# A nanobody against a DUF3795 domain protein: the interface, mutant by mutant

The target is a DUF3795 domain-containing protein from Candidatus Cloacimonas sp.; the sequence used here may be only one domain of it. The binder is a nanobody of 124 residues. Every structure on this page, and every verdict on binding, comes from computed predictions and not from a measurement.

Target sequence: MKKLISACGIDCSKCEAYIATINDDNDLRQKVAVEWSKRYQHQMSHAEINCNACQSEGIKFSWCAKCPIRACATAKGYRTCAECSDLPCDTNKFLYEVAPEALANLKELM

Starting nanobody: QVQLVESGGGLVQAGDSLRVSCAGSGFFDHNMYTGWFRQAPGKEREFVASINIFGAITYADSVRGRFTISRDNAESMMYLQMNSLKPEDTAVYYCAATWYPIYEPSSEKYYQYWGQGTQVTVSS

Co-folded model of the target and the binder:
Amino acid sequence: MKKLISACGIDCSKCEAYIATINDDNDLRQKVAVEWSKRYQHQMSHAEINCNACQSEGIKFSWCAKCPIRACATAKGYRTCAECSDLPCDTNKFLYEVAPEALANLKELM
Amino acid sequence: QVQLVESGGGLVQAGDSLRVSCAGSGFFDHNMYTGWFRQAPGKEREFVASINIFGAITYADSVRGRFTISRDNAESMMYLQMNSLKPEDTAVYYCAATWYPIYEPSSEKYYQYWGQGTQVTVSS
């Protein structure tokens, strides 16, 4: 599957919420809702599982809409943090400790 | 820059109550994953309680039923109300926060920001 790199470097093409959205797959939305409700201890319905990916136009999943990494990149006019000379920075460095593949994705864009 | 400052620690007697507070600054959004950890002398830092970005609360078994975590998003404050205090609750209490949606709220490696700590001492 073609990669779809977010501002922080996460590959949105692998996200089941994105996949469910672009395919309009309500069975997958339901699966994600059950899984994420347990993971985050918060009841979600399948109707909430919508995301058109980080840097696209359109709806983003709730916490992605509030993401400070995306907000920072957008304010600077960047598509991703790969365009920023300060990478990694205080805003995003913690992510690369828990998801190092995100930084690798950004480096491929540089 | 997110900054966290704890306050409200002190010396109390076993059975007493005490409330510690955490003031946050530098937040763009009040709905961060937040929590309390504590470290007793000679021990590793341990999880106490957390509130996730959706408001769901988790407690360590050792404090469940005695401690209550709460958050005031309008004032950028988090609180830990500690009732029925025991000598084993003696520790430095740390406030912690992160934007990252944590699967394991009890694991300190996922918390990005930390306060300097406030001492709570419970005498018998």

Numbering runs sequentially along each chain as shown, so nanobody positions may differ from those in standard antibody schemes.

The starting design sits on a mostly helical face of the target, using CDR2 and CDR3. In CDR2, F54 lies against the target's Y40, H42, M44 and W63, with I53 also on W63. N52 hydrogen-bonds to the backbone of Y40, T58 hydrogen-bonds to Q41, and A56 rests against Q41. In CDR3, W99 covers W63, C67 and P68, while Y100 reaches F94, L95 and V98. P101 touches Y40 and W63, Y103 meets R39, Y110 meets V98 and Q112 meets F94. From the framework, Q1 hydrogen-bonds to D90. CDR1 has no firm contact of its own.

Each mutant below is one replacement made in the running best, which at first is this starting design.

## CDR2 over Y40, Q41 and W63, with CDR1 alongside

The first mutant is F54L, in CDR2. F54 has the broadest contact in the loop, spanning the target's Y40, H42, M44 and W63. The predicted outcome of F54L is a loss of binding to the target, so the start remains the running best. The model does not place L54 reliably, so its new contacts can't be read. A likely reason is that leucine, though still greasy, lacks the flat aromatic ring that phenylalanine offers to Y40 and W63.

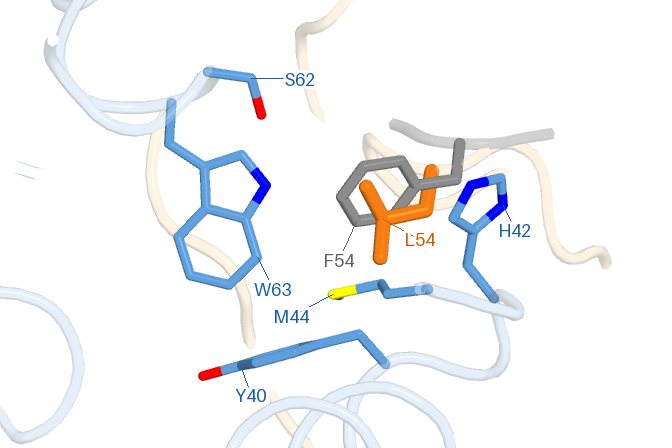
Close-up of F54L, with the old side chain in gray, the new one in orange and target residues Y40, H42, M44, S62 and W63 in blue. Dashes in these pictures mark polar contacts in a single prediction; a bond that most other predictions lack is treated as absent in the text.

D29G changes CDR1, where D29 has no lasting contact with the target. The replacement removes both a side chain and a negative charge. D29G is predicted to leave affinity for the target as it is, and it is not carried forward. G29 makes no lasting contact either, which probably explains the flat result: the aspartate has no direct role at the interface to lose.

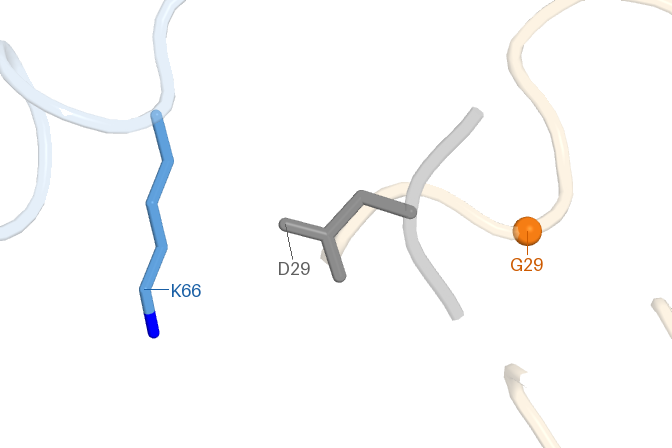
Close-up of D29G, with target residue K66 drawn.

I53V returns to CDR2, next door to F54. I53 rests against the target's W63, and valine is a slightly smaller side chain of the same greasy kind. The interface with the target after I53V is, by prediction, plausibly as stable as before, and the running best does not change. V53 is not confidently placed, so whether it keeps the touch on W63 is unknown. The similar size and polarity of the two side chains would fit the result.

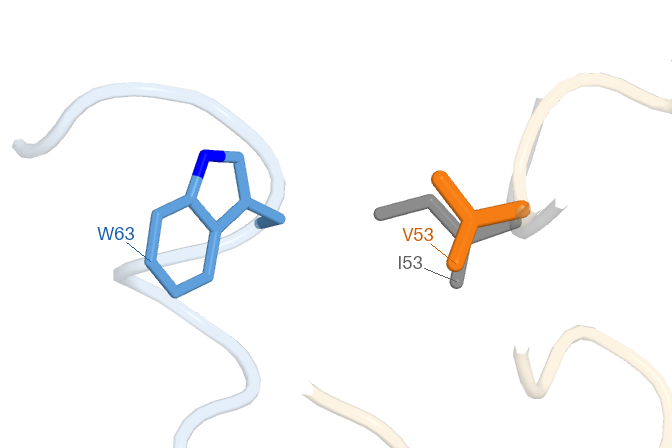
Close-up of I53V, with target residue W63 drawn.

T58Y sits further along CDR2, where T58 hydrogen-bonds to the target's Q41. The replacement puts a large aromatic side chain in place of a small polar one. As a variant of the running best, T58Y is predicted to be a weaker binder of the target, and it is set aside. The model gives no dependable position for Y58, so the fate of the hydrogen bond is unclear. Tyrosine's extra bulk may simply be hard to fit beside Q41.

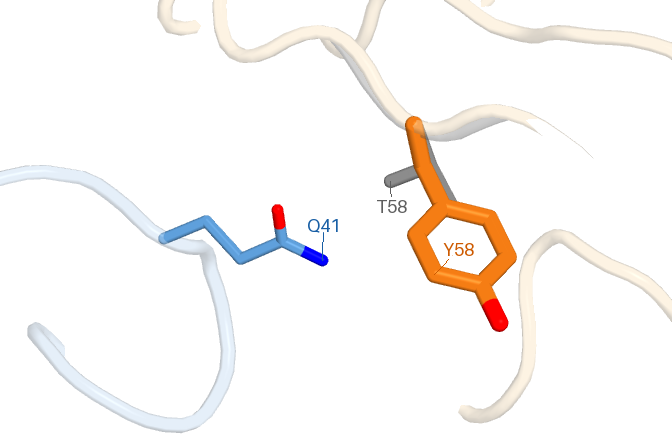
Close-up of T58Y, the variant laid onto the earlier design's pose, with target residue Q41 drawn.

## The CDR3 tip on F94 and L95, and F54 again

Y100I moves to CDR3. Y100 lies against the target's F94, L95 and V98, and isoleucine trades its ring and hydroxyl for a smaller, purely greasy side chain. The predicted outcome of Y100I is no real change in binding to the target, so the running best keeps its tyrosine. I100 still touches F94 and L95 but no longer V98. The kept contacts are both with greasy residues, which isoleucine suits, and this may be enough to offset the lost one.

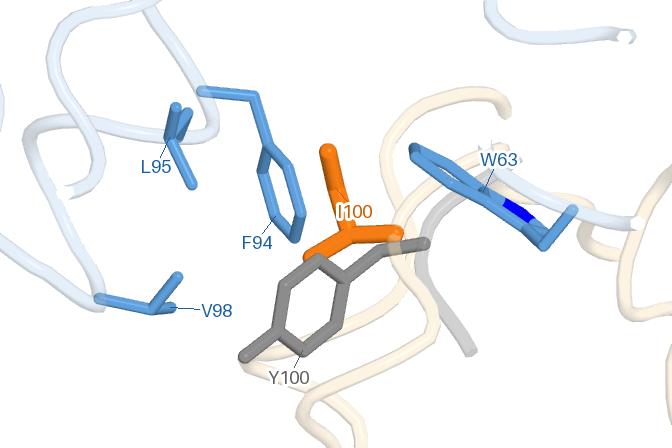
Close-up of Y100I, with target residues W63, F94, L95 and V98 drawn.

F54S goes back to the CDR2 phenylalanine and its contacts with the target's Y40, H42, M44 and W63. This time the new side chain is small and polar. F54S is predicted to weaken affinity for the target, and the running best stands. S54 has no reliable placement. Serine is too small to cover the area that phenylalanine covers, and it has no ring, so the result agrees with that of F54L: neither a greasy nor a polar stand-in replaces the aromatic side chain here.

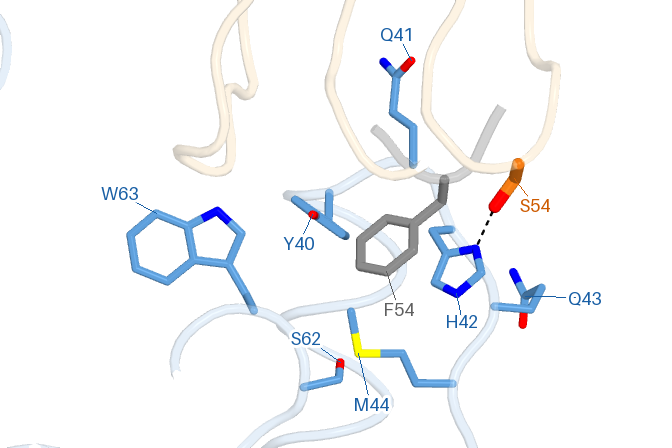
Close-up of F54S, with target residues Y40, Q41, H42, Q43, M44, S62 and W63 drawn.

## The far end of CDR3, and the edge of CDR1

Q112A lies near the end of CDR3, where Q112 rests against the target's F94. Alanine cuts the side chain back to a single methyl group and removes its polar amide. The interface with the target after Q112A is plausibly more stable, according to the prediction, and this mutant becomes the new running best. A112 still touches F94. The likely reason is that a small, nonpolar side chain is more at ease against the phenylalanine than a longer polar one.

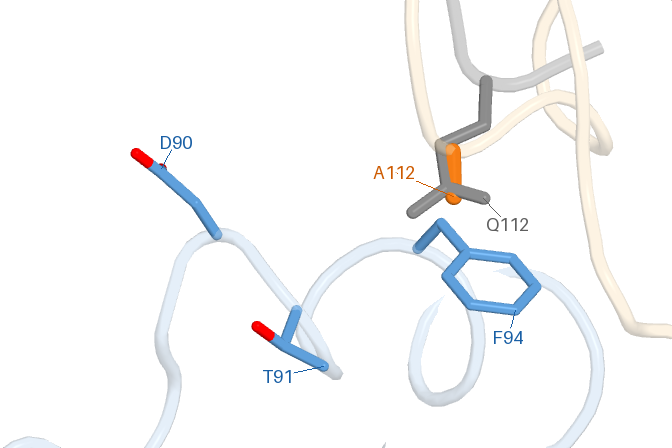
Close-up of Q112A, with target residues D90, T91 and F94 drawn.

F27Y, made in the design that now carries A112, adds a hydroxyl group to a phenylalanine at the start of CDR1. F27 has no lasting contact with the target. As a variant of the running best, F27Y is predicted to be an equally effective binder of the target, and it is not kept. Y27 makes no lasting contact either. With the ring retained and the target out of reach, there is little at the interface for the extra hydroxyl to alter.

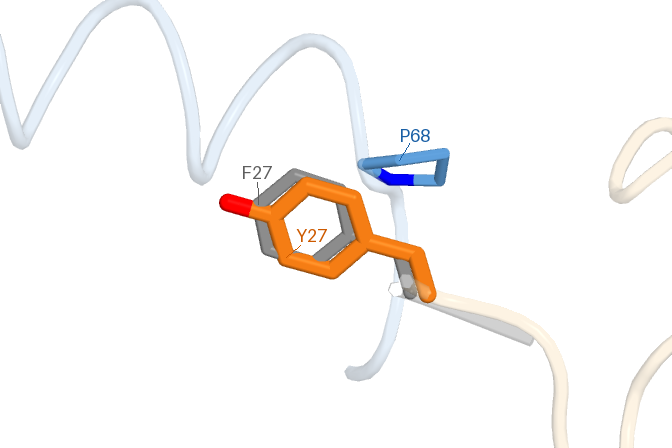
Close-up of F27Y, with target residue P68 drawn.

## CDR2 at Q41, and the base of CDR3

A56Q replaces a small CDR2 side chain that rests against the target's Q41. Glutamine is longer and polar, and in principle could form hydrogen bonds of its own. The predicted outcome of A56Q is a large loss of binding to the target, and the running best keeps A56. The model does not settle on a position for Q56. The probable problem is size: alanine fits closely against Q41, and a longer side chain needs room that may not be there. T58Y, two positions along, also adds bulk beside Q41 and is also predicted to be weaker.

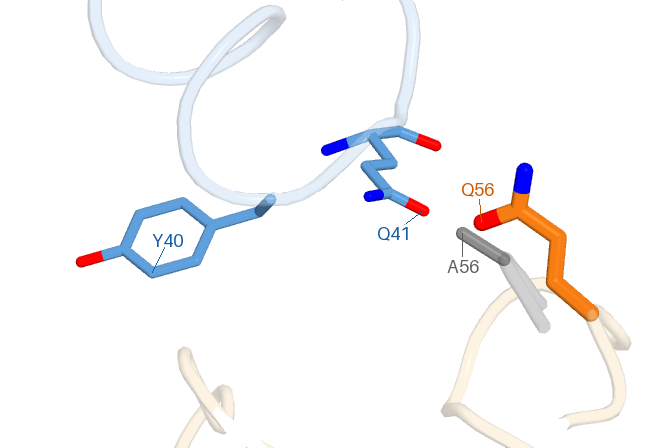
Close-up of A56Q, with target residues Y40 and Q41 drawn.

T98S is at the beginning of CDR3, where T98 has only a marginal touch on the target's F94. Serine keeps the hydroxyl and drops one methyl group. T98S is predicted to leave affinity for the target as it is, and the running best carries on unchanged. S98 has the same marginal touch on F94. So small a trim, at a position that contributes so little contact, gives the model little to respond to.

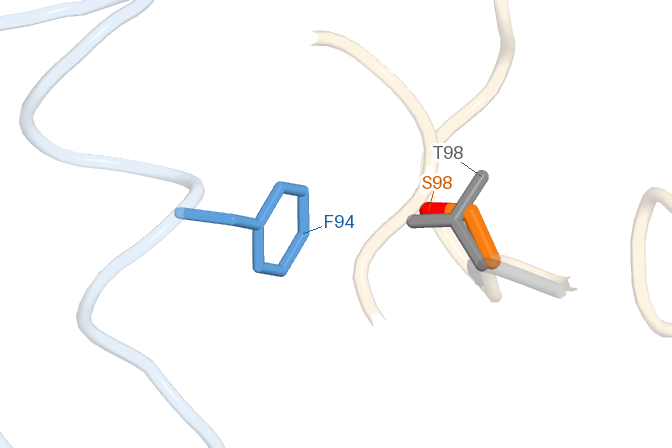
Close-up of T98S, with target residue F94 drawn.

## CDR1 facing Y40 and W63, and the loops around it

M32L is in CDR1. M32 has no lasting contact with the target, and leucine is a greasy side chain of similar size but different shape. The interface with the target after M32L is plausibly much more stable, as modelled, and the mutant becomes the running best, now carrying both L32 and A112. L32 lies against Y40 and W63, and its neighbor Y33 also reaches Y40. In CDR3, W99 gains C8 and L95 but leaves C67, while P101 leaves Y40. The gain probably comes from the new greasy contact with two aromatic residues, though the shifts in CDR3 may share in it.

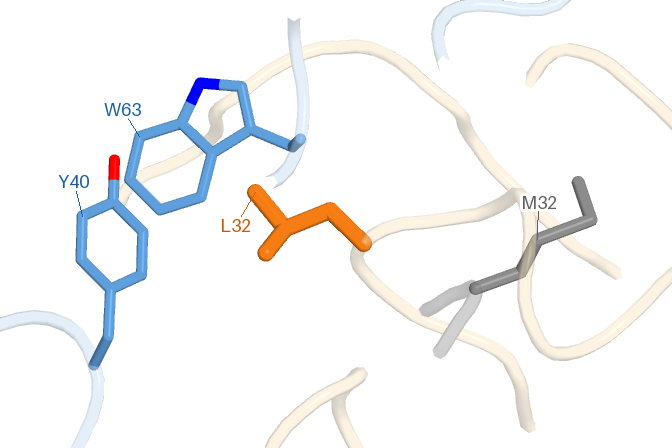
Close-up of M32L, with target residues Y40 and W63 drawn.

I102P replaces a CDR3 residue that only grazes the target's Y40. Proline is a smaller and much stiffer residue. As a variant of the running best, I102P is predicted to be a far weaker binder of the target, and it is dropped. P102 grazes Y40 just as I102 does, so the direct contact does not explain the result. The changes are elsewhere: L32 loses Y40 and W63, Y33 loses Y40, and W99 and P101 regain C67 and Y40, the contacts they had before M32L. Proline's stiffness may disturb the loop, but the contacts can't prove it.

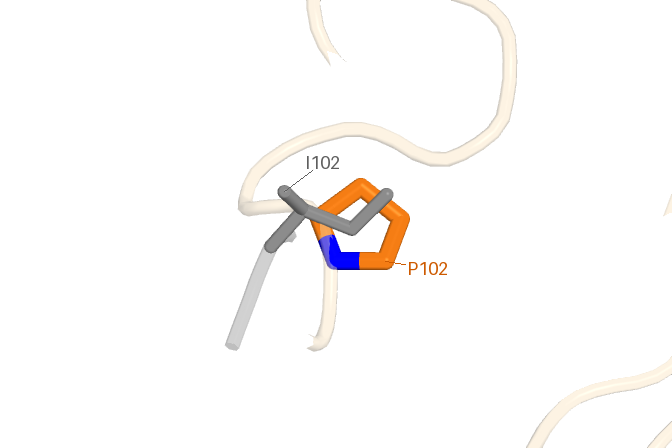
Close-up of I102P, with no target residue close enough to be drawn.

H30S changes a CDR1 residue just before L32. H30 makes only a faint contact with the target's K66 and P68, and serine is much smaller. The predicted outcome of H30S is a large loss of binding to the target, so H30 stays in the running best. S30 has no lasting contact. As with I102P, L32 loses Y40 and W63, Y33 loses Y40, and W99 and P101 return to C67 and Y40. The faint contact at H30 seems too little to account for so large a drop; the loss of the L32 contacts is the more likely link.

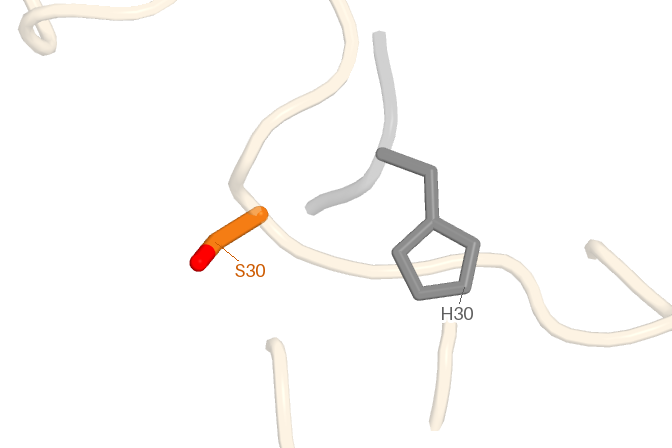
Close-up of H30S, the old binder laid onto the new pose, with no target residue close enough to be drawn.

A112Q puts glutamine back at the end of CDR3, this time in the design that also has L32. A112 rests against the target's F94. A112Q is predicted to weaken affinity for the target greatly, and alanine is retained. Q112 still touches F94, and Y100 gains V98, but L32 loses Y40, W99 loses C8 and Y113 loses T91. Together with Q112A, this mutant tests the position in both directions, and alanine is preferred each time. The same inference holds: the longer polar side chain suits the surroundings of F94 less well.

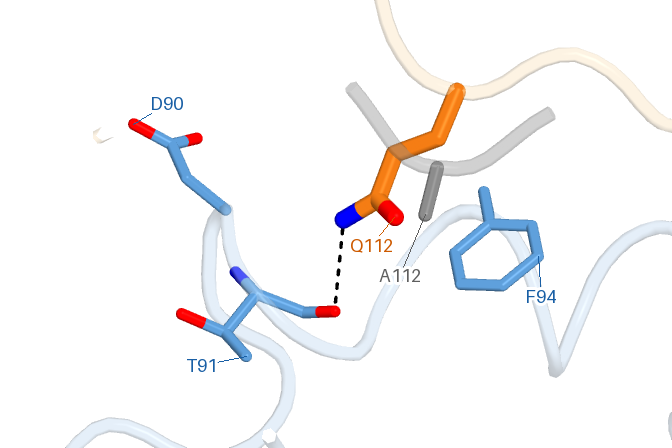
Close-up of A112Q, with target residues D90, T91 and F94 drawn.

H30D tries a negative charge at the CDR1 position whose histidine faintly touches the target's K66 and P68. A charge attraction to the lysine might seem possible. The interface with the target after H30D is plausibly far less stable by prediction, and H30 remains. D30 makes no lasting contact, with K66 or anything else. L32 loses Y40 and W63, and W99 loses C8. Both replacements at this position are smaller than histidine and both cost L32 its contacts, so size may matter, but the contacts do not show how.

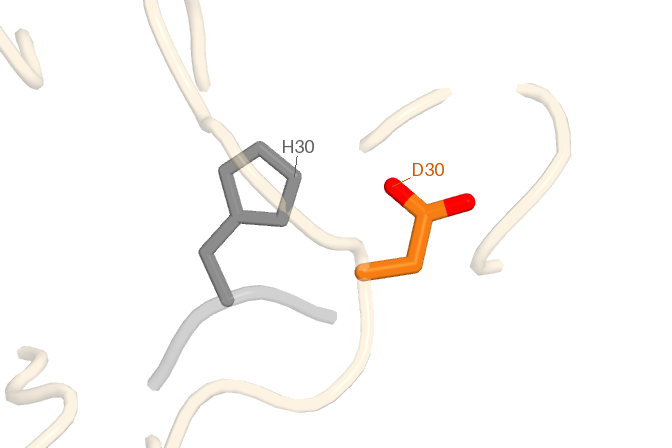
Close-up of H30D, the old binder laid onto the new pose, with no target residue close enough to be drawn.

## The CDR3 tryptophan, the CDR2 asparagine and the CDR3 tip

W99R acts on the CDR3 tryptophan, which in the running best touches the target's C8, P68, I69, F94 and L95. Arginine is long too, but flexible and positively charged. As a variant of the running best, W99R is predicted to be a much weaker binder of the target, and the tryptophan stays. R99 is not reliably placed. The probable reason is polarity: the surroundings are mostly greasy, and they suit a broad aromatic side chain far better than a charged one.

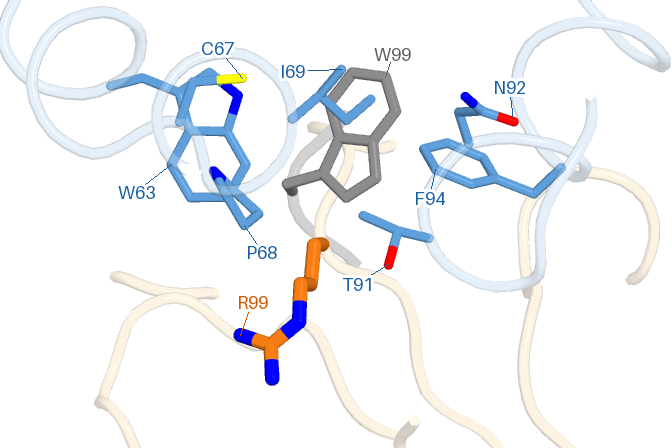
Close-up of W99R, with target residues W63, C67, P68, I69, T91, N92 and F94 drawn.

N52S shortens a polar CDR2 side chain that hydrogen-bonds to the backbone of the target's Y40. Serine can also form hydrogen bonds, but from a shorter side chain. The predicted outcome of N52S is a large loss of binding to the target, and N52 is kept. The model has no trustworthy position for S52, so the hydrogen bond can't be confirmed. Serine's shorter reach is a reasonable explanation.

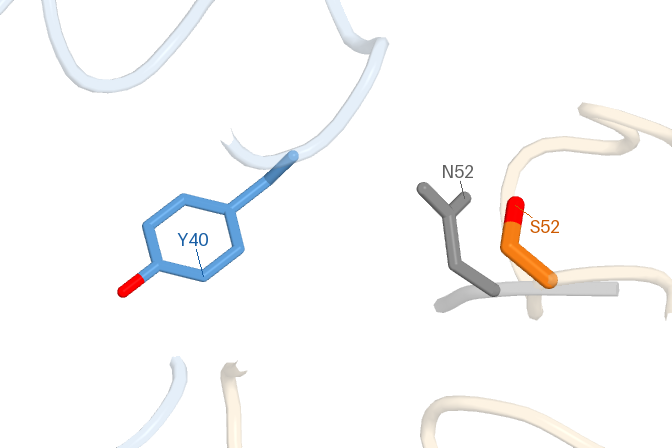
Close-up of N52S, with target residue Y40 drawn.

Y100W enlarges the aromatic side chain at the CDR3 tip, which in the running best touches the target's F94 and L95. Y100W is predicted to weaken affinity for the target greatly, and the running best keeps Y100. W100 holds F94 and L95 and even adds I10. Meanwhile L32 loses Y40, and W99 loses C8 and L95 while regaining C67. The larger side chain may crowd its neighbors, so that its own extra contact comes at their expense.

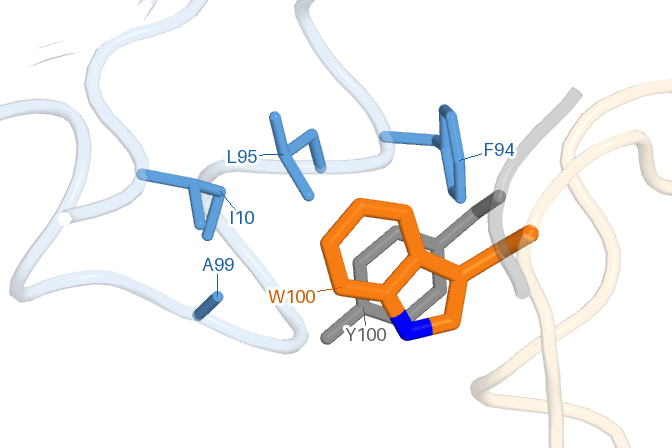
Close-up of Y100W, with target residues I10, F94, L95 and A99 drawn.

## The final design

The best design overall is the starting nanobody with two replacements, Q112A and M32L. It is predicted to bind far better than the start, though the model is only moderately confident in the interface.

Final nanobody: QVQLVESGGGLVQAGDSLRVSCAGSGFFDHNLYTGWFRQAPGKEREFVASINIFGAITYADSVRGRFTISRDNAESMMYLQMNSLKPEDTAVYYCAATWYPIYEPSSEKYYAYWGQGTQVTVSS

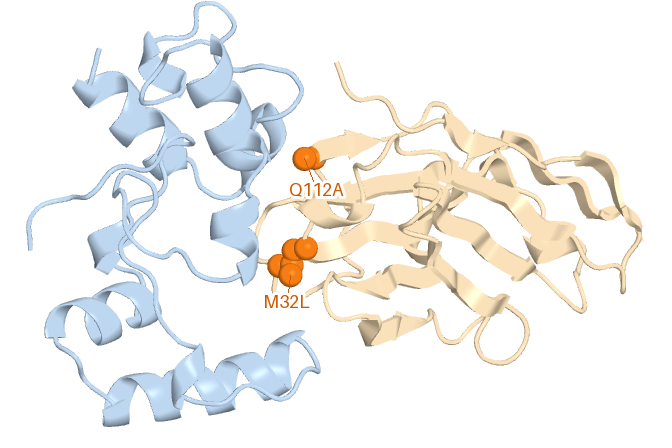
The whole final complex, with the target in pale blue, the binder in pale orange and the side chains that differ from the start as orange spheres.

## What this target wants from a binder

The predictions favor a greasy, aromatic-rich surface laid over the target's Y40, W63, F94 and L95, with a few small or polar side chains placed precisely around it.

In CDR2, position 54 favors phenylalanine, since both leucine and serine are predicted to be weaker. Position 53 accepts valine as well as isoleucine. Position 52 favors asparagine, whose hydrogen bond reaches the backbone of Y40. Beside Q41, the predictions favor staying small: glutamine at 56 and tyrosine at 58 both fare worse.

In CDR1, leucine at 32 goes with the largest predicted gain. Several later mutants with large predicted losses also lose some or all of its contacts with Y40 and W63, even when the replacement is in another loop. That is a pattern, not proof of cause. Histidine at 30 is worth keeping, although its own faint contact does not explain why.

In CDR3, position 99 favors tryptophan over a charged arginine. Position 100 suits a greasy side chain of moderate size: isoleucine matches tyrosine in the starting design, while tryptophan is predicted to be much worse in the later one. Position 112 favors alanine over glutamine against F94, and proline at 102 is best avoided. Positions 27, 29 and 98 tolerate the replacements tried.

Y103 on R39, and K109 and Y110 on V98, also belong to the final interface, but no mutant tests them, so their importance remains open. The broader lesson is to check what a replacement does to neighboring loops, because a side chain can keep or even add contacts while the predicted interface as a whole gets worse.